User: The target is a histidine kinase from Planotetraspora silvatica.

Target sequence: MRARDLVSDFPTVTLDTPALEAARLLADRDLPGLIVVDDRNRPLTILPGTQVLRLAVPRYCQDDPALARVVDEAHADAFMRALGSKTVRECMPEQPRELAIAGSHATVLEMAALMARIHSPLVAVVDSGRLVGAVTLRALLDHVLAA

Starting nanobody, numbered sequentially along the chain: QVQLVESGGGLVQAGDSLRLSCAASGRTFSILYMAWFRQAPGKEREFVAAISFIFATTYYADSVRGRFTISKDNAKNTVNLRMNSLKSEDTAIYYCAALLRLDSSAAYNPDDYNYWGQGTQVTVSS

All structures and binding outcomes here are computed predictions, not experimental measurements.

The binder's Leu102, in CDR3, lies against target Val13, Thr17, Glu21 and Leu25, and its backbone hydrogen-bonds to Thr12 and Thr17. Is complex formation favoured or disfavoured by p.Leu102Ile?

Reply: Strongly disfavoured in the prediction, so the starting nanobody remains the parent sequence. No reliable bound arrangement emerges. Isoleucine is as large as leucine but branches nearer the backbone, which may spoil the fit where the two main chains meet.

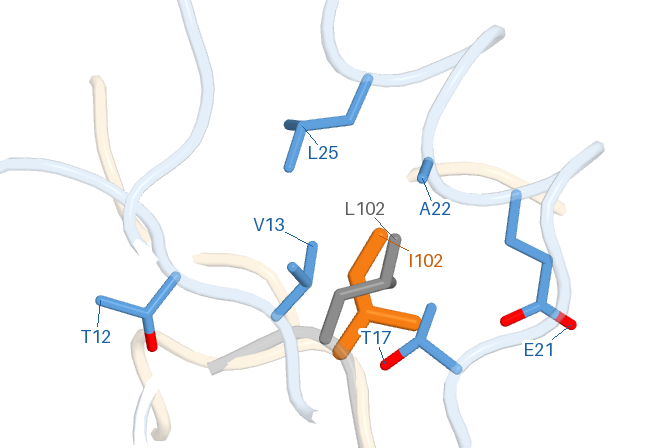
The p.Leu102Ile site, with the old side chain gray, the new one orange and target residues blue, including Thr12, Val13, Thr17, Glu21 and Leu25. The close-ups each come from a single predicted structure, whose polar contacts are dashed; some don't hold up in repeat predictions, and the text doesn't count them.

User: In CDR2, the binder's Phe55 touches target Leu20, Glu21 and Arg24. What's the verdict on p.Phe55Val?

Reply: Favourable: predicted binding improves greatly, and this design becomes the parent sequence. Val55 retains only the contact with target Glu21. A compact side chain may sit more comfortably against this helix than a bulky ring, though the contacts alone don't explain the gain.

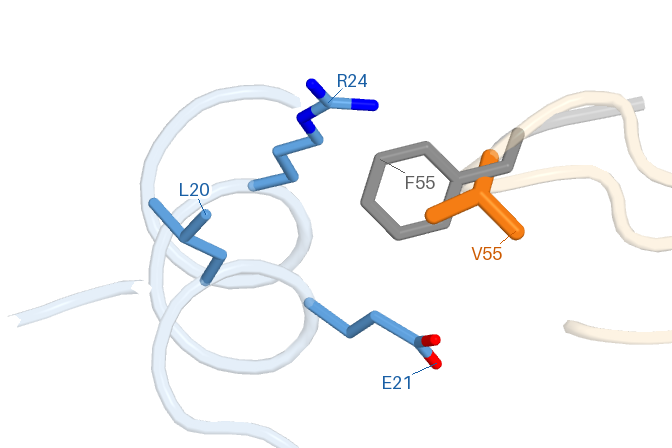
The p.Phe55Val substitution beside target Leu20, Glu21 and Arg24.

User: Tyr115, in the binder's CDR3, rests against target Asp9 and hydrogen-bonds to it. Would you keep the p.Tyr115His variant or drop it?

Reply: Drop it; predicted binding suffers badly. The nanobody can't be placed with confidence. Histidine can also donate a hydrogen bond, but it is shorter and probably can't reach the aspartate as tyrosine's hydroxyl does.

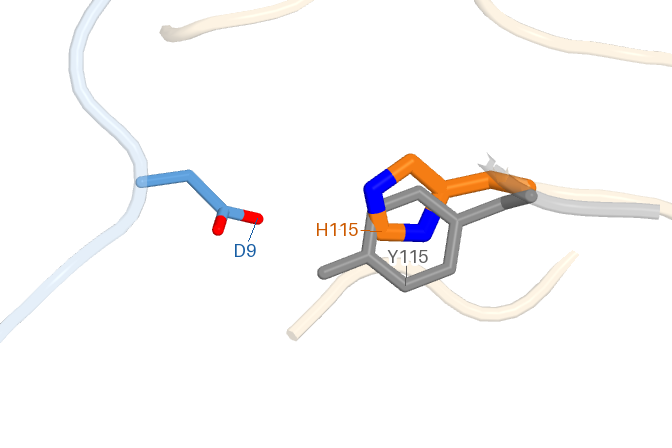
The p.Tyr115His substitution beside target Asp9.

User: The binder's Phe29, in CDR1, sits against target Pro11, Arg29 and Leu31, with a hydrogen bond from its backbone to that arginine. Does p.Phe29Ser favour or disfavour the complex?

Reply: It heavily disfavours the modelled complex and is set aside. No dependable binding geometry remains. Small, polar serine presumably can't replace the broad face that the ring offers to proline, leucine and the long arginine side chain.

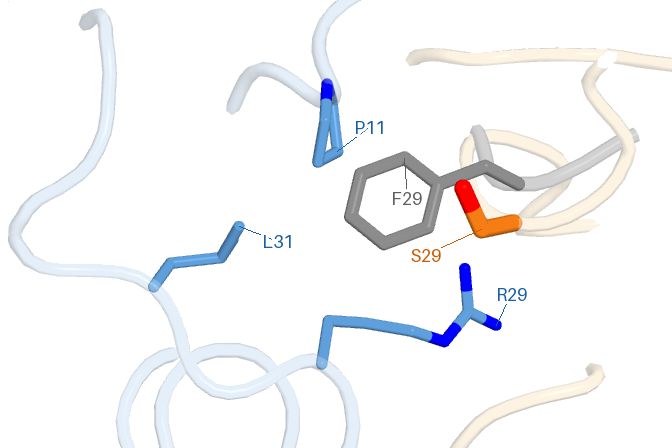
The p.Phe29Ser substitution among target Pro11, Arg29 and Leu31.

User: Also in CDR1, the binder's Leu32 contacts target Pro11 and Leu25. What's your verdict on p.Leu32Ala?

Reply: Unfavourable, with much weaker binding expected, so Leu32 stays. The design has no convincing docked position. Leucine seems to form a hydrophobic bridge between the target's loop and helix, a gap that alanine's methyl group is unlikely to span.

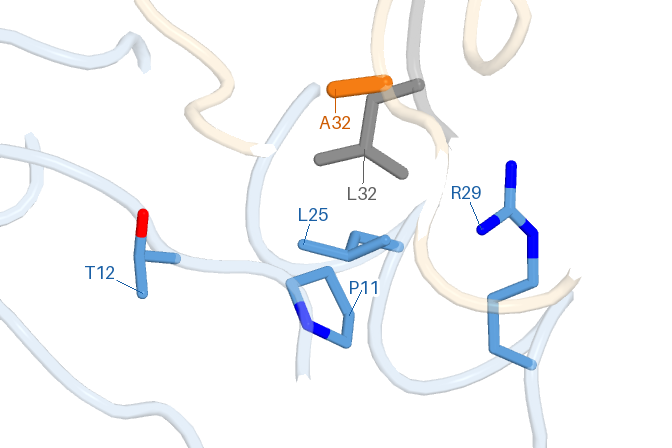
The p.Leu32Ala substitution with target Pro11, Thr12, Leu25 and Arg29.

User: Would you keep or drop p.Leu32Gly, which replaces that same leucine against target Pro11 and Leu25?

Reply: Drop it; computed binding falls far below that of the parent sequence. Its placement is uncertain too. Glycine adds backbone flexibility, but since alanine also fares poorly, lost hydrophobic bulk is the likelier shared cause.

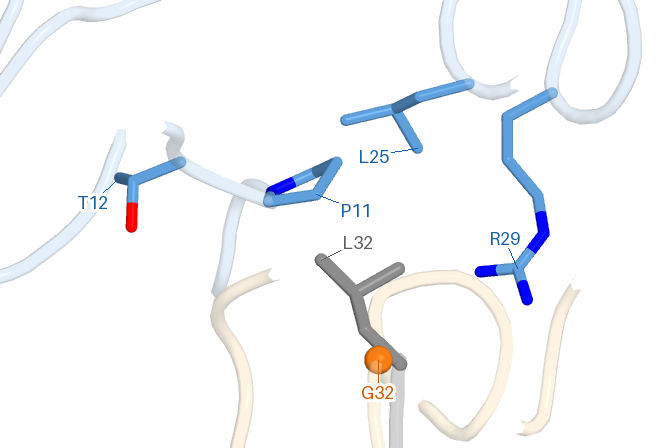
The p.Leu32Gly variant laid onto the parent's pose, near target Pro11, Thr12, Leu25 and Arg29.

User: Back at the binder's Phe29, whose ring meets target Pro11, Arg29 and Leu31, is complex formation favoured by p.Phe29Ala?

Reply: No, it is predicted to be sharply disfavoured, and the parent sequence stands. There is no trustworthy complex to inspect. Alanine is nonpolar, which suggests that serine's problem is the missing ring more than the added hydroxyl.

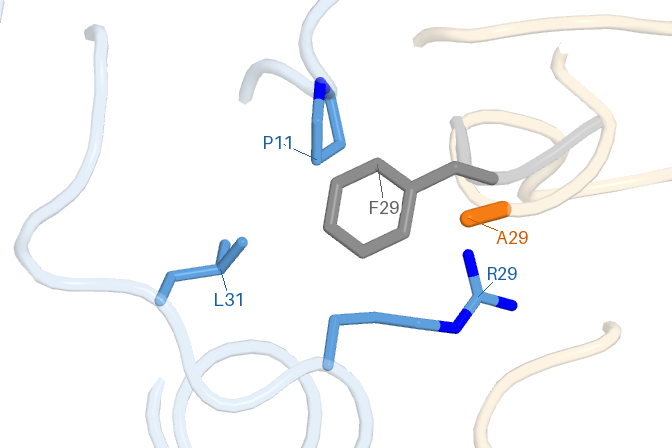
The p.Phe29Ala variant overlaid on the parent's pose, with target Pro11, Arg29 and Leu31.

User: And the verdict on p.Phe29Gln, at the same target patch?

Reply: Unfavourable, with far weaker predicted binding, so Phe29 is retained. Again the binding mode is unresolved. Glutamine restores some length but ends in a polar amide. Together, these replacements suggest a need for a large nonpolar surface, possibly an aromatic one.

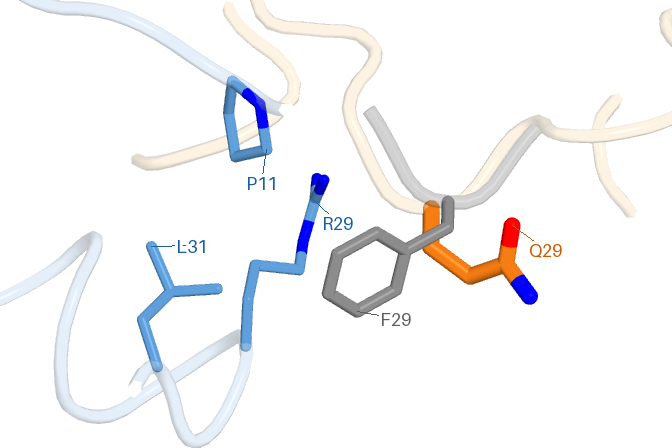
The p.Phe29Gln variant superimposed on the parent's pose, with target Pro11, Arg29 and Leu31.

User: The binder's Leu100, in CDR3, touches target Asp9 and pairs backbone to backbone with Thr12. Keep p.Leu100Tyr or drop it?

Reply: Either way; modelled binding hardly shifts, and the parent sequence keeps leucine. Tyr100 preserves those interactions and adds a hydrogen bond to target Asp9, while the binder's Tyr115 stops packing against that aspartate. The gain and loss may cancel.

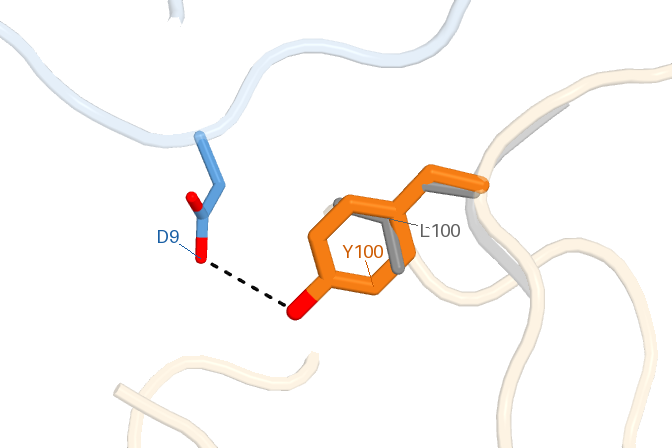
The p.Leu100Tyr substitution next to target Asp9.

User: Ser52, in the binder's CDR2, makes no consistent contact with the target. Is complex formation favoured or disfavoured by p.Ser52Asn?

Reply: Favoured, according to the prediction, and Asn52 joins Val55 in the parent sequence. It forms a hydrogen bond with target Glu21. The longer side chain probably brings an amide donor within reach of a carboxylate too distant for serine.

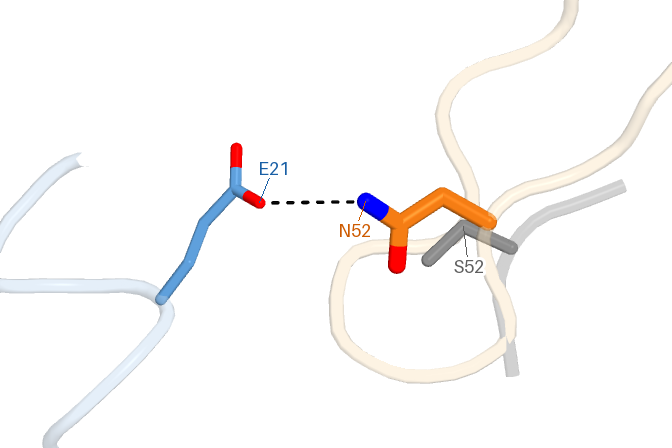
The p.Ser52Asn substitution next to target Glu21.

User: In CDR1, the binder's Ser30 nestles against target Asp9, Phe10 and Pro11, hydrogen-bonding to the backbone of Asp9 and Phe10. What's the verdict on p.Ser30Ala?

Reply: Favourable: computed binding improves, and Ala30 is carried forward too. It touches the same residues without the hydroxyl's hydrogen bonds. Those bonds may not repay the cost of stripping water from serine, making a methyl group the better fit.

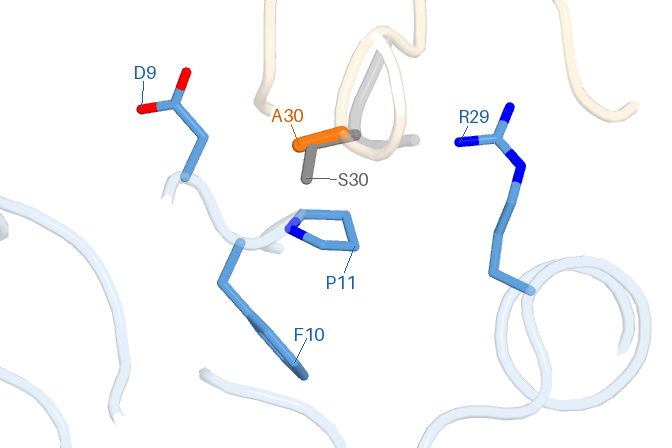
The p.Ser30Ala substitution with target Asp9, Phe10, Pro11 and Arg29.

User: The binder's Asp112, in CDR3, only grazes target Asp39. Would you keep p.Asp112Ser?

Reply: It makes little difference; expected binding is about the same, so Asp112 stays. Serine has no lasting contact with the target. Removing a negative charge near another could relieve repulsion, but this position seems too peripheral for that to matter.

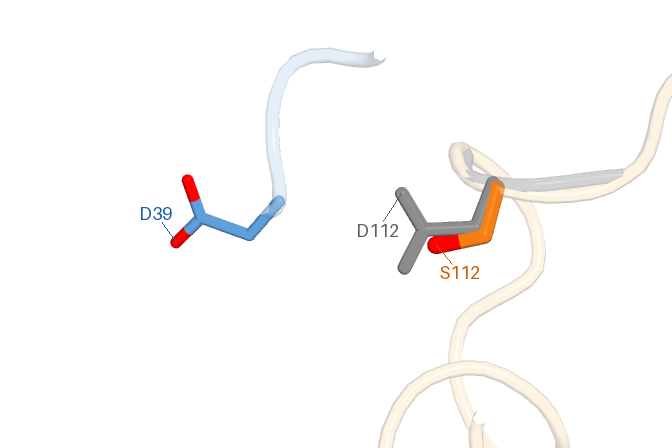
The p.Asp112Ser substitution with target Asp39.

User: The binder's Ala30 now lies against target Asp9, Phe10 and Pro11. Does p.Ala30Pro favour or disfavour complex formation?

Reply: It strongly disfavours it in the prediction, so alanine remains. Pro30 touches only target Pro11. The binder's Phe29 also loses its contact with Pro11, and its Leu100 loses a backbone hydrogen bond to target Thr12. Proline's constrained ring probably reshapes CDR1 and shifts how the neighbouring loop sits.

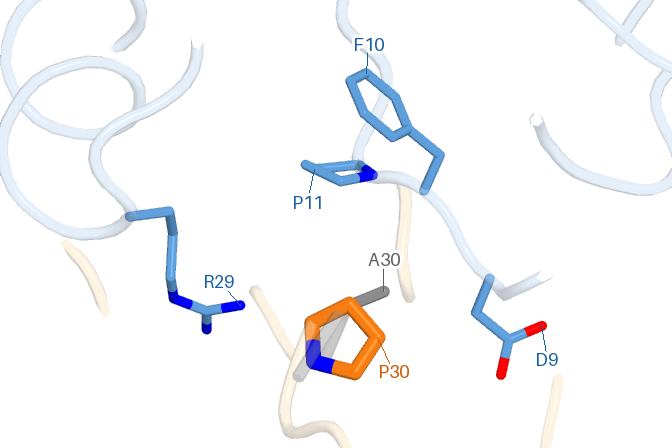
The p.Ala30Pro substitution with target Asp9, Phe10, Pro11 and Arg29.

User: What's the verdict on p.Leu102Val, where the binder's leucine pairs with target Thr12 and fits among Val13, Thr17, Glu21 and Leu25?

Reply: Unfavourable, with much weaker modelled binding; the parent sequence is unchanged. No credible bound position is found. Valine is shorter than leucine and, like isoleucine, branches at the beta carbon. Both results suggest that this pocket depends on leucine's shape as well as its hydrophobicity.

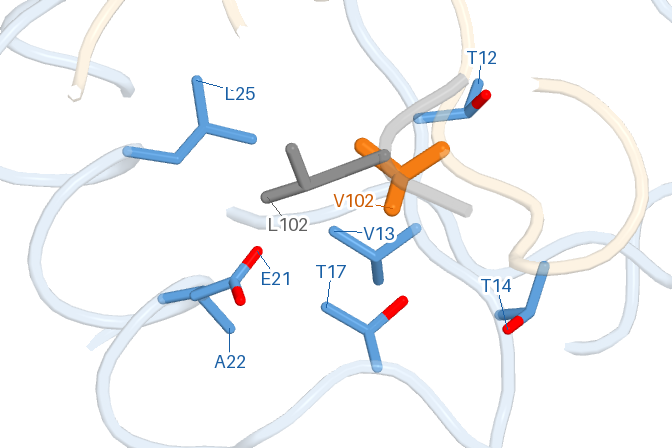
The p.Leu102Val variant laid onto the parent's pose, among target residues including Thr12, Val13, Thr17, Glu21 and Leu25.

User: Next along CDR3, the binder's Asp103 leans on target Thr14. Would you keep or drop p.Asp103Asn?

Reply: Drop it; predicted binding suffers severely. The complex is too uncertain to assign contacts. Asparagine is similar in size but neutral, so the charge may matter, perhaps for the loop's shape. The threonine contact alone doesn't explain so large an effect.

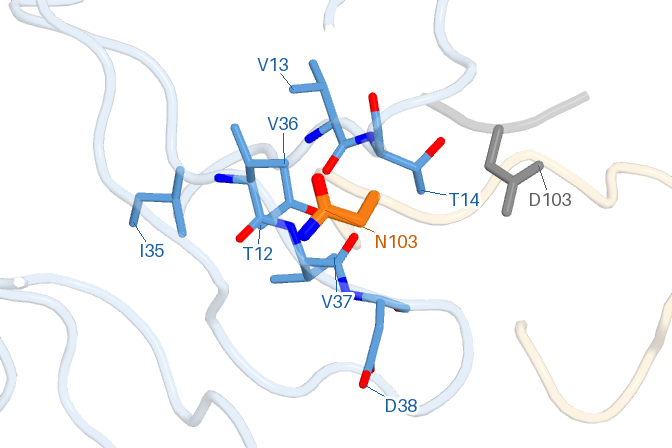
The p.Asp103Asn variant overlaid on the parent's pose, with target residues including Thr12, Thr14, Val37 and Asp38.

User: Is complex formation favoured or disfavoured by p.Asp112Lys, at the binder aspartate that brushes target Asp39?

Reply: Neither; predicted formation is essentially unaffected, and the substitution isn't carried forward. Lys112 hydrogen-bonds to the backbone of target Asp39, and the binder's Arg101 gains a hydrogen bond to the backbone of target Asp38. Acidic, neutral and basic residues all fare alike here, perhaps because water competes for interactions at the interface's edge.

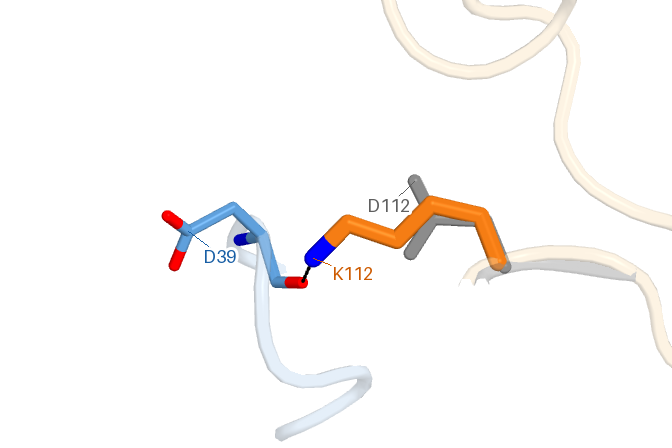
The p.Asp112Lys substitution with target Asp39.

User: Which design is best overall?

Reply: The one carrying p.Ser30Ala + p.Ser52Asn + p.Phe55Val. It is predicted to bind far better than the starting nanobody, and its interface is modelled with confidence.

Final sequence: QVQLVESGGGLVQAGDSLRLSCAASGRTFAILYMAWFRQAPGKEREFVAAINFIVATTYYADSVRGRFTISKDNAKNTVNLRMNSLKSEDTAIYYCAALLRLDSSAAYNPDDYNYWGQGTQVTVSS

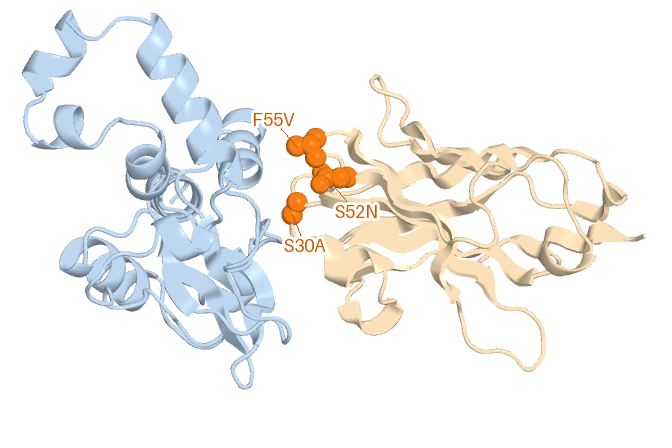
The whole final complex, with the target pale blue, the binder pale orange and the substituted side chains Ala30, Asn52 and Val55 as orange spheres.

User: What does this target want from a binder?

Reply: The predictions favour well-fitted nonpolar side chains over the target's Asp9 to Thr14 loop and the neighbouring helix. In CDR1, that means a large ring at Phe29 and hydrophobic bulk at Leu32, both against target Pro11, with a small alanine at position 30. In CDR2, they favour compact Val55 and the hydrogen-bond donor Asn52, both facing target Glu21.

In CDR3, the backbones of positions 100 and 102 pair with target Thr12. Position 100 accepts leucine or tyrosine, whereas 102 prefers leucine. The predictions also favour keeping acidic Asp103, and Tyr115 for its reach to target Asp9. Binder position 112 tolerates either charge or none.

The changes to avoid in the binder, on these predictions, are small or polar residues at 29, proline at 30, truncation at 32, beta branching at 102, asparagine at 103 and histidine at 115. Extra hydrogen bonds don't reliably improve modelled binding here; the fit of each side chain appears to matter more.